Designing a minibinder against a bacterial glutaredoxin

The target is a bacterial glutaredoxin, a small protein with a thioredoxin fold.

Target sequence: MDVNERIKAVLAEHPIVLFMKGTPEFPMCGFSSRAAQALNESHAQFHAVNVLADPEIRAALPHYANWPTFPQLFIQGELIGGCDIVEDLKASGELARMAADVAGASHA

Starting minibinder, 79 residues: ESFIERLLRDKELAREFFRLLEAYMYYKGRGDERGLELVRERIKRGFASEEEFERFIEELMAEFGSFDEFEDRLDEVAQ

A model of the two together, with the target as the first chain:
Amino acid sequence: MDVNERIKAVLAEHPIVLFMKGTPEFPMCGFSSRAAQALNESHAQFHAVNVLADPEIRAALPHYANWPTFPQLFIQGELIGGCDIVEDLKASGELARMAADVAGASHA
Amino acid sequence: ESFIERLLRDKELAREFFRLLEAYMYYKGRGDERGLELVRERIKRGFASEEEFERFIEELMAEFGSFDEFEDRLDEVAQ
């Protein structure tokens, strides 16, 4: 399957996706650790993709998203930003609000 | 001492640089000229011009190959 198709499939399956280096339990990059922690502290349910375990996604994602750094947070298939944007959203309370809105929207 | 070397040894300066880079990429990618003007003012506080900021980005890419690789180097120093 084409890597862009795999990225689209992950984004379609999960309302909140964090592409990161490592996992939330064992982050391998300080930037990734900070983003995962911001999501956890906002009580967001999210799917993590460890790009260190998927070199094709790691190579393709910057072009796919037009974003040069990791981590990358997507909500409802839309790029939100990297580590510092995610931390700003957490600090303002918007990250928790956005996560709650997505959880409500996906509720059937 | 080069600015890259300063970024590698000073975590708060590196954080400030990446915050500026993220804002720049965000507004530039969306075509948000008002947001981009605000970022340009912040750029001029630390760089002589936006052109110098972009030239530094190119220098960083030439030295490390990608921001991804530069981020890996920053994490090595952070340990």

The site of interest on the target includes a loop running from Asn66 to Phe70, a stretch from Cys29 to Phe31, and the start of a helix at Cys83 to Ile85. Its charged residues include Lys21, Arg58, Asp84 and Asp88. All structures and binding outcomes here are computed, not measured.

Each candidate makes one change to the baseline, meaning the best design so far. At first that is the starting design, which the modelling cannot place reliably on the target.

The first candidate, Gly65→Ser in a binder loop, is predicted to hurt binding. Neither version settles into a dependable position, so there are no contacts to explain the result. Glycine may allow a turn that serine makes less easily.

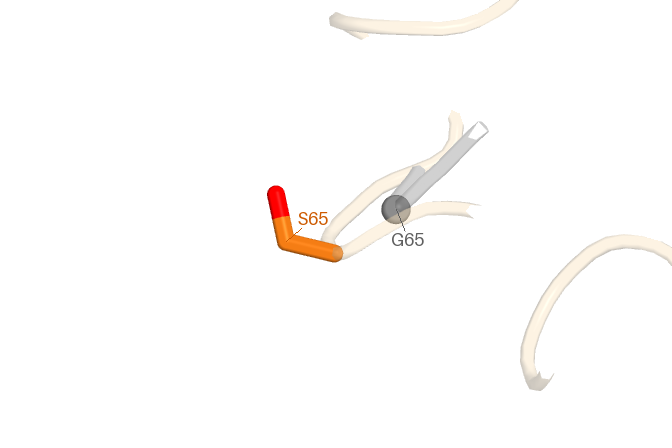
Gly65→Ser, with the old side chain gray and the new one orange; target residues, blue in these close-ups, are too distant to appear here. Dashes in these pictures mark polar contacts in a single prediction; the description keeps to bonds found in a majority of the models.

With Arg15→Tyr, in the binder's second helix, predicted binding is reduced. A flexible positive side chain becomes an aromatic one, but the placement remains uncertain and the cause is unclear.

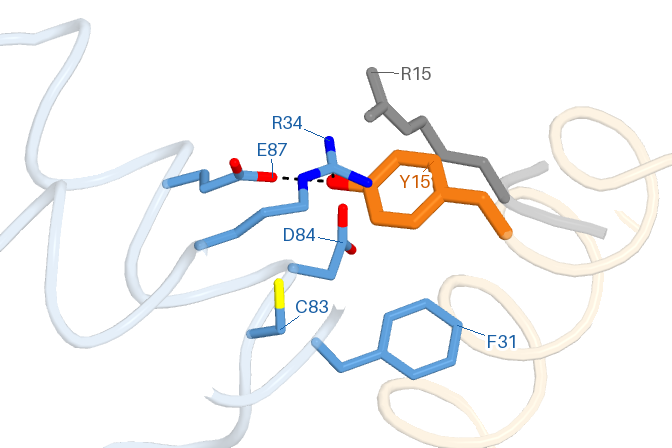
Arg15→Tyr, with target Phe31, Arg34, Cys83, Asp84 and Glu87.

Glu22→Asp, on the same helix, makes the modelled interaction weaker. The charge is kept and the side chain loses one carbon, so reach may matter, though there is no trustworthy complex in which to check this.

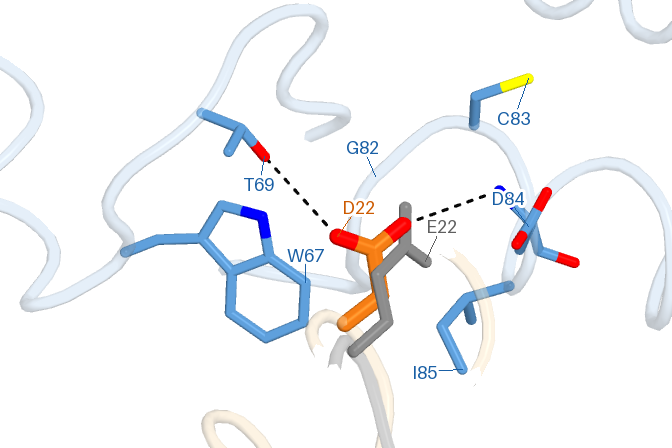
Glu22→Asp, with target Trp67, Thr69 and Gly82 through Ile85.

Arg19→Val is predicted to be harmful. The binder still has no defined position. Valine removes a positive charge and favors helices less than arginine does, and either could contribute.

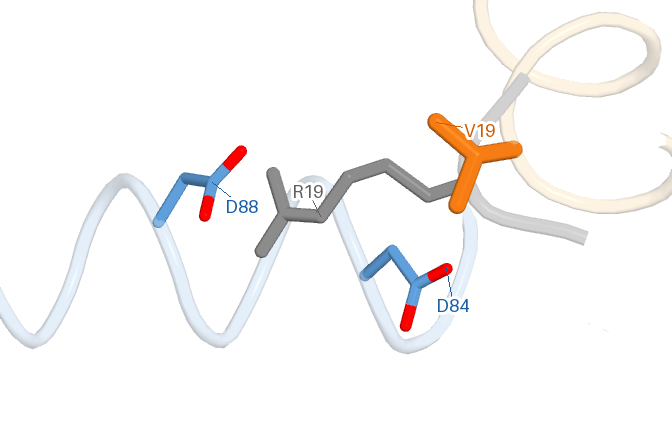
Arg19→Val, with target Asp84 and Asp88.

Met25→Tyr is predicted to stabilize the complex greatly. The binder now takes up a definite position, with this second-helix tyrosine lying against target Trp67 and Pro68. Aromatic rings pack well against both tryptophan and proline, so the flat, rigid ring probably offers a fit that flexible methionine does not. This candidate becomes the baseline.

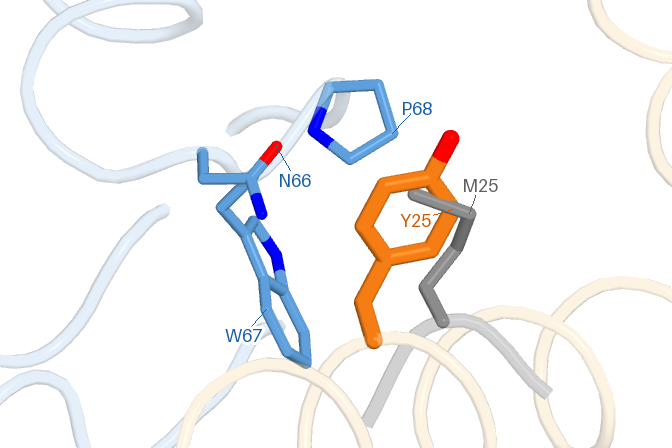
Met25→Tyr, with target Asn66, Trp67 and Pro68.

Glu69→Ala, in the binder's fifth helix, is expected to hurt badly. Neither residue keeps a contact with the target, so the effect seems indirect. Binder Arg15 loses its salt bridge to target Asp84, while binder Phe18, Leu21 and Asp68 gain packing against target Phe31, Pro68 and Arg58, respectively. The interface appears to shift, but these contacts do not readily explain so large a penalty.

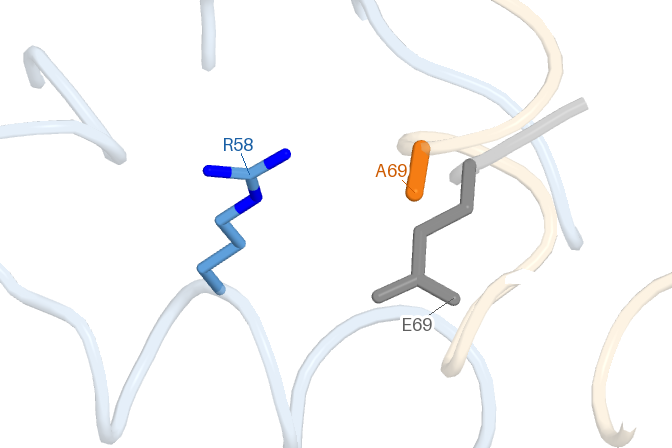
Glu69→Ala, with target Arg58.

With Glu71→Gln, also in the fifth helix, the modelled interaction gets much stronger. Both residues rest against target Phe31 and Thr69 and hydrogen bond to the backbone of target Phe70. Elsewhere, binder Phe18 picks up a contact with target Phe31. The likely explanation is that a neutral amide keeps the shape and polarity of glutamate without the cost of pulling a charge out of water. Gln71 joins Tyr25 in the baseline.

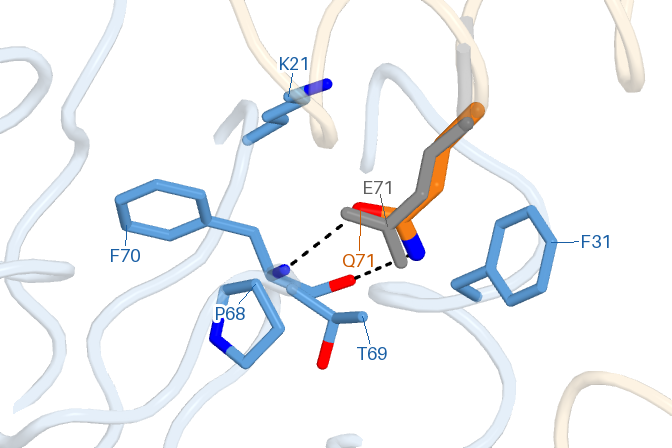
Glu71→Gln, with target Lys21, Phe31, Pro68, Thr69 and Phe70.

Asp68→Leu is predicted to destabilize the complex severely. This fifth-helix aspartate forms salt bridges with target Lys21 and Arg58, packs against Lys21 and Phe70, and hydrogen bonds to Lys21 through its own backbone. Leucine touches target Pro62, Thr69 and Phe70 but makes none of those polar links. Other contacts go too, including binder Phe67 with target Thr69 and binder Asp75 with the target's Gly30 backbone. Hydrophobic packing seems a poor substitute for an acid at this positive patch.

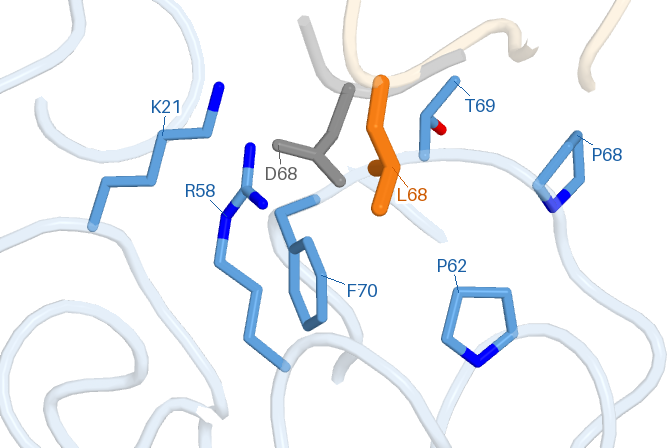
Asp68→Leu, with target Lys21, Arg58, Pro62, Pro68, Thr69 and Phe70.

Tyr25→Asn sharply reduces predicted binding. In the baseline, tyrosine covers target Asn66, Trp67 and Pro68, whereas asparagine makes no lasting contact. Binder Phe67 and Asp68 also lose their packing against target Thr69 and Lys21, respectively. Since methionine and asparagine both fare far worse than tyrosine, the position appears to need a large ring.

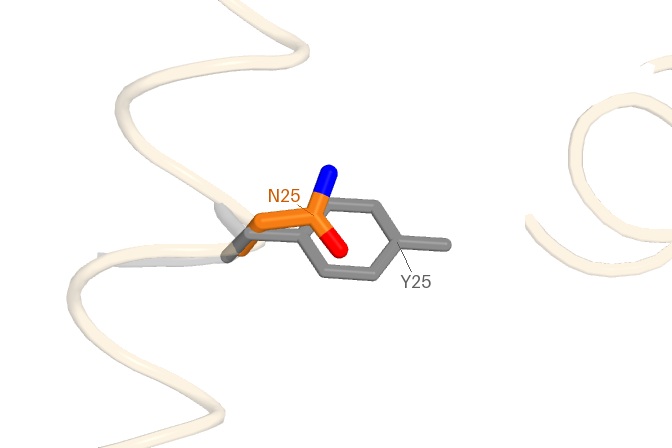
Tyr25→Asn, with the old binder overlaid on the new pose and no target residue near enough to draw.

Gln71→Met is predicted to be very harmful. Methionine still touches target Thr69, but gives up Phe31 and the hydrogen bond to the Phe70 backbone. Binder Phe18 and Leu21 find new packing, while losses include binder Glu22 against target Ile85 and the salt bridge from binder Arg30 to target Glu78. Taken with the glutamate result, this suggests that position 71 does best when it is both neutral and able to hydrogen bond.

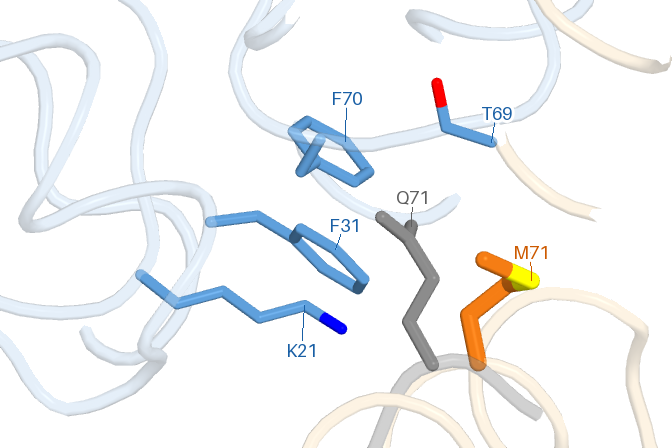
Gln71→Met, with target Lys21, Phe31, Thr69 and Phe70.

Phe18→Met, in the second helix, is expected to help. Phenylalanine packs against target Phe31, while methionine only grazes Phe31, Thr69 and Asp84. The contacts alone do not account for the gain, though a slimmer, more flexible side chain might let the surrounding interface settle better. Met18 is carried into the baseline.

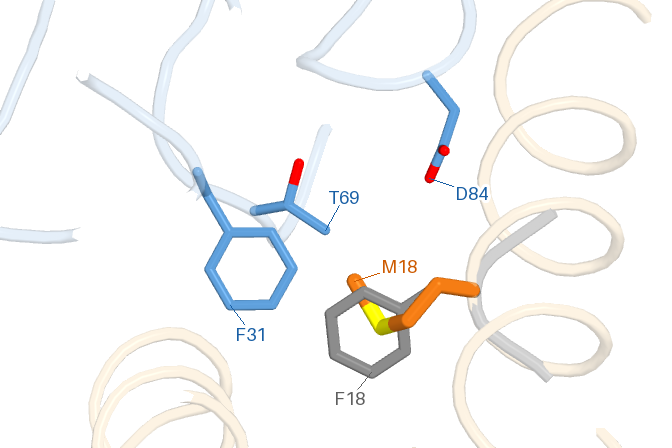
Phe18→Met, with target Phe31, Thr69 and Asp84.

After Glu16→Ala, predicted binding is essentially unchanged. This second-helix position does not engage the target with either side chain, and alanine suits a helix, which probably explains the tolerance. The baseline keeps Glu16.

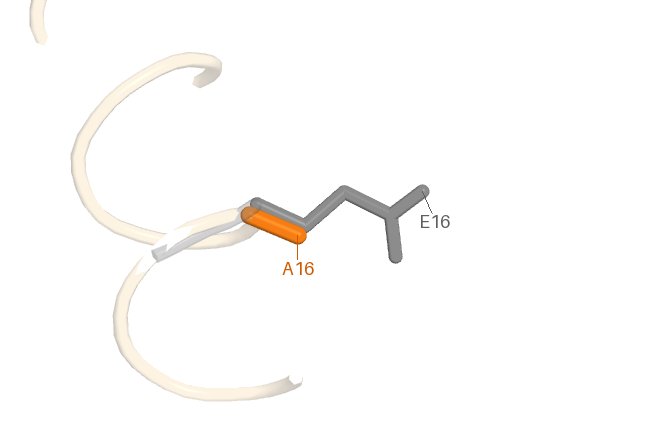
Glu16→Ala, with no target residue close enough to show.

Lys44→Arg is predicted to be harmless but brings no clear gain. It exchanges one positive residue for another in the third helix, and neither has a persistent partner on the target. The change is not kept.

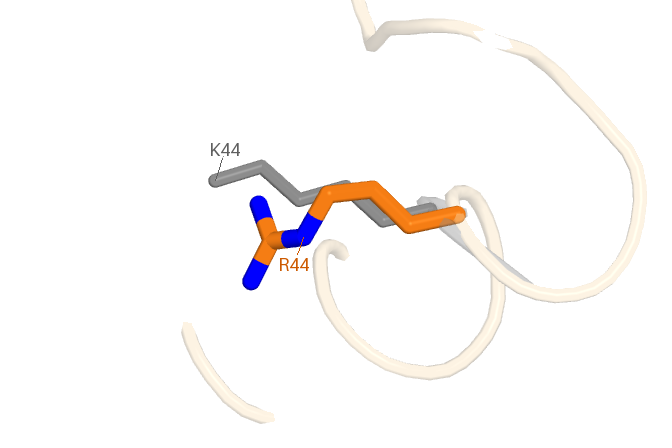
Lys44→Arg, with no target residue within drawing range.

With Glu76→Lys, in the fifth helix, the modelled interaction gets weaker. Neither side chain holds on to the target directly. Binder Met18 and Asp75 gain packing against target Thr69 and Phe31, respectively, but binder Glu22 leaves target Ile85, and binder Asp68 loses its packing and backbone hydrogen bond with target Lys21. Reversing a charge may make this acidic helix a poorer match for the target's positive patch.

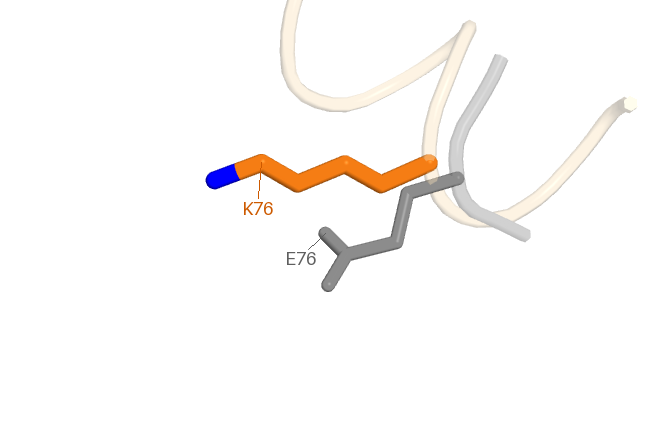
Glu76→Lys, with no target residue near enough to appear.

Leu21→Pro is expected to hurt severely. Leucine only brushes target Pro68 and Thr69, yet with proline the binder can no longer be placed reliably at all. Proline lacks the backbone NH needed for helical hydrogen bonding, so it probably distorts the second helix, which presents Tyr25 one turn away.

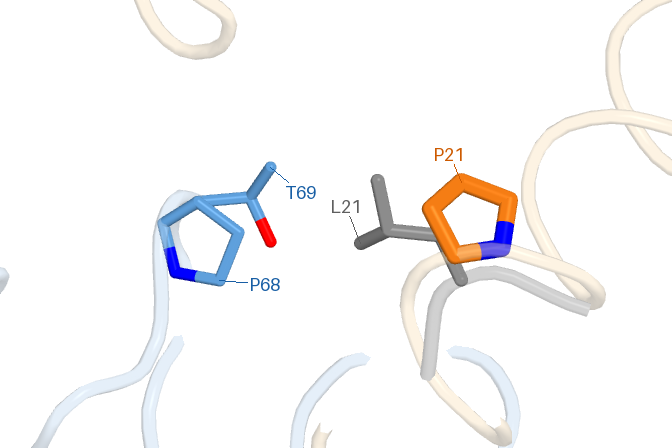
Leu21→Pro, with target Pro68 and Thr69.

Leu21→Phe greatly reduces predicted binding. The ring sits more fully against target Pro68 than leucine does, but binder Arg19 loses its salt bridge to target Asp84. Extra bulk here may push the helix out of position, so a closer local contact need not mean a better complex. Leu21 stays.

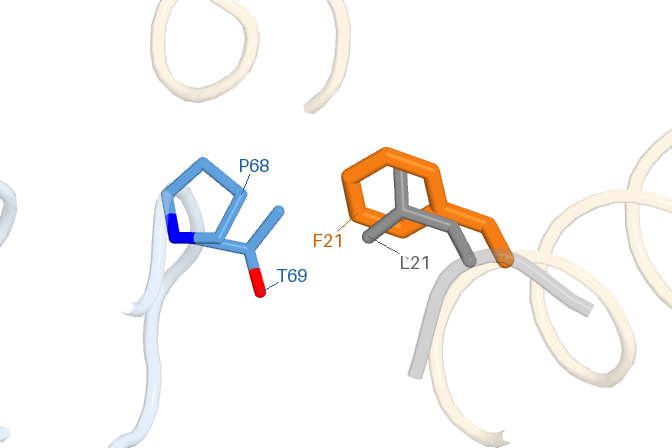
Leu21→Phe, with target Pro68 and Thr69.

Arg30→Lys, in the second helix, leaves predicted binding about the same. Arginine hydrogen bonds to the backbone of target Leu79, and lysine makes no consistent contact, which suggests that this bond contributes little. The baseline retains Arg30.

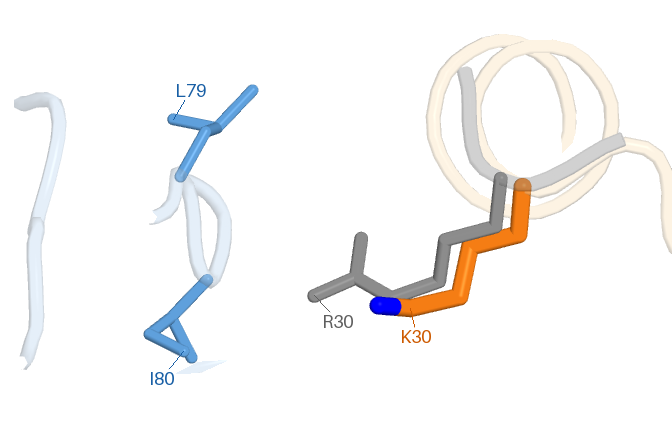
Arg30→Lys, with target Leu79 and Ile80.

The best design overall is Phe18→Met/Met25→Tyr/Glu71→Gln. Its predicted binding is far better than that of the starting design, and its interface is modelled with confidence.

Final sequence: ESFIERLLRDKELAREFMRLLEAYYYYKGRGDERGLELVRERIKRGFASEEEFERFIEELMAEFGSFDEFQDRLDEVAQ

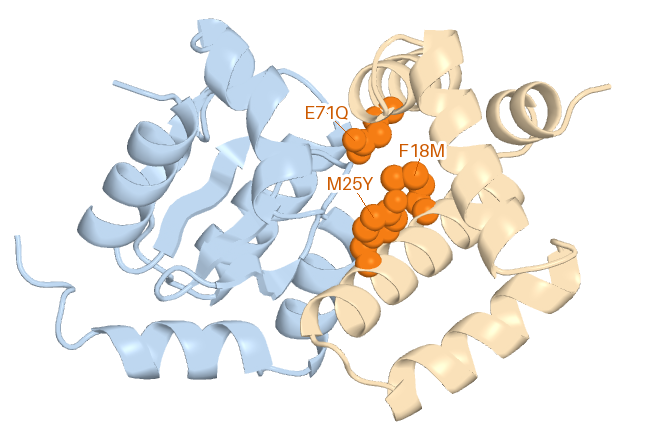
The final complex, with the target pale blue, the binder pale orange, and the changed side chains Met18, Tyr25 and Gln71 as orange spheres.

The predictions favor a binder that meets this target with two helices. On the binder's second helix, position 25 wants an aromatic ring against target Trp67 and Pro68, and binder Tyr26 adds packing against target Trp67 and Ile85. Binder Glu22 hydrogen bonds to the target backbone at Cys83, Asp84 and Ile85. An acid suits such a helix start, even with the like charge of Asp84 close by. Binder Arg19 pairs with target Asp84 and Asp88. These contacts fit the preference for Glu22 and Arg19, although both were varied only before the binder had a reliable position.

On the fifth helix, the predictions favor a neutral amide at 71 that reaches the target's Phe70 backbone, and an acid at 68 facing target Lys21 and Arg58. Binder Asp72 pairs with the same positive residues, while binder Phe67, Leu74 and Asp75 meet the target around Pro68, Phe31 and Gly30, respectively. The individual importance of those four is untested.

Among the lighter contacts, methionine is preferred to phenylalanine at 18, and leucine to phenylalanine or proline at 21. Binder positions 16, 30 and 44 tolerate the changes tried. The predictions argue against swapping the polar residues at 68 and 71 for hydrophobic ones, crowding or kinking the second helix, and assuming that Glu69 and Glu76 are free to change just because they lack direct contacts with the target.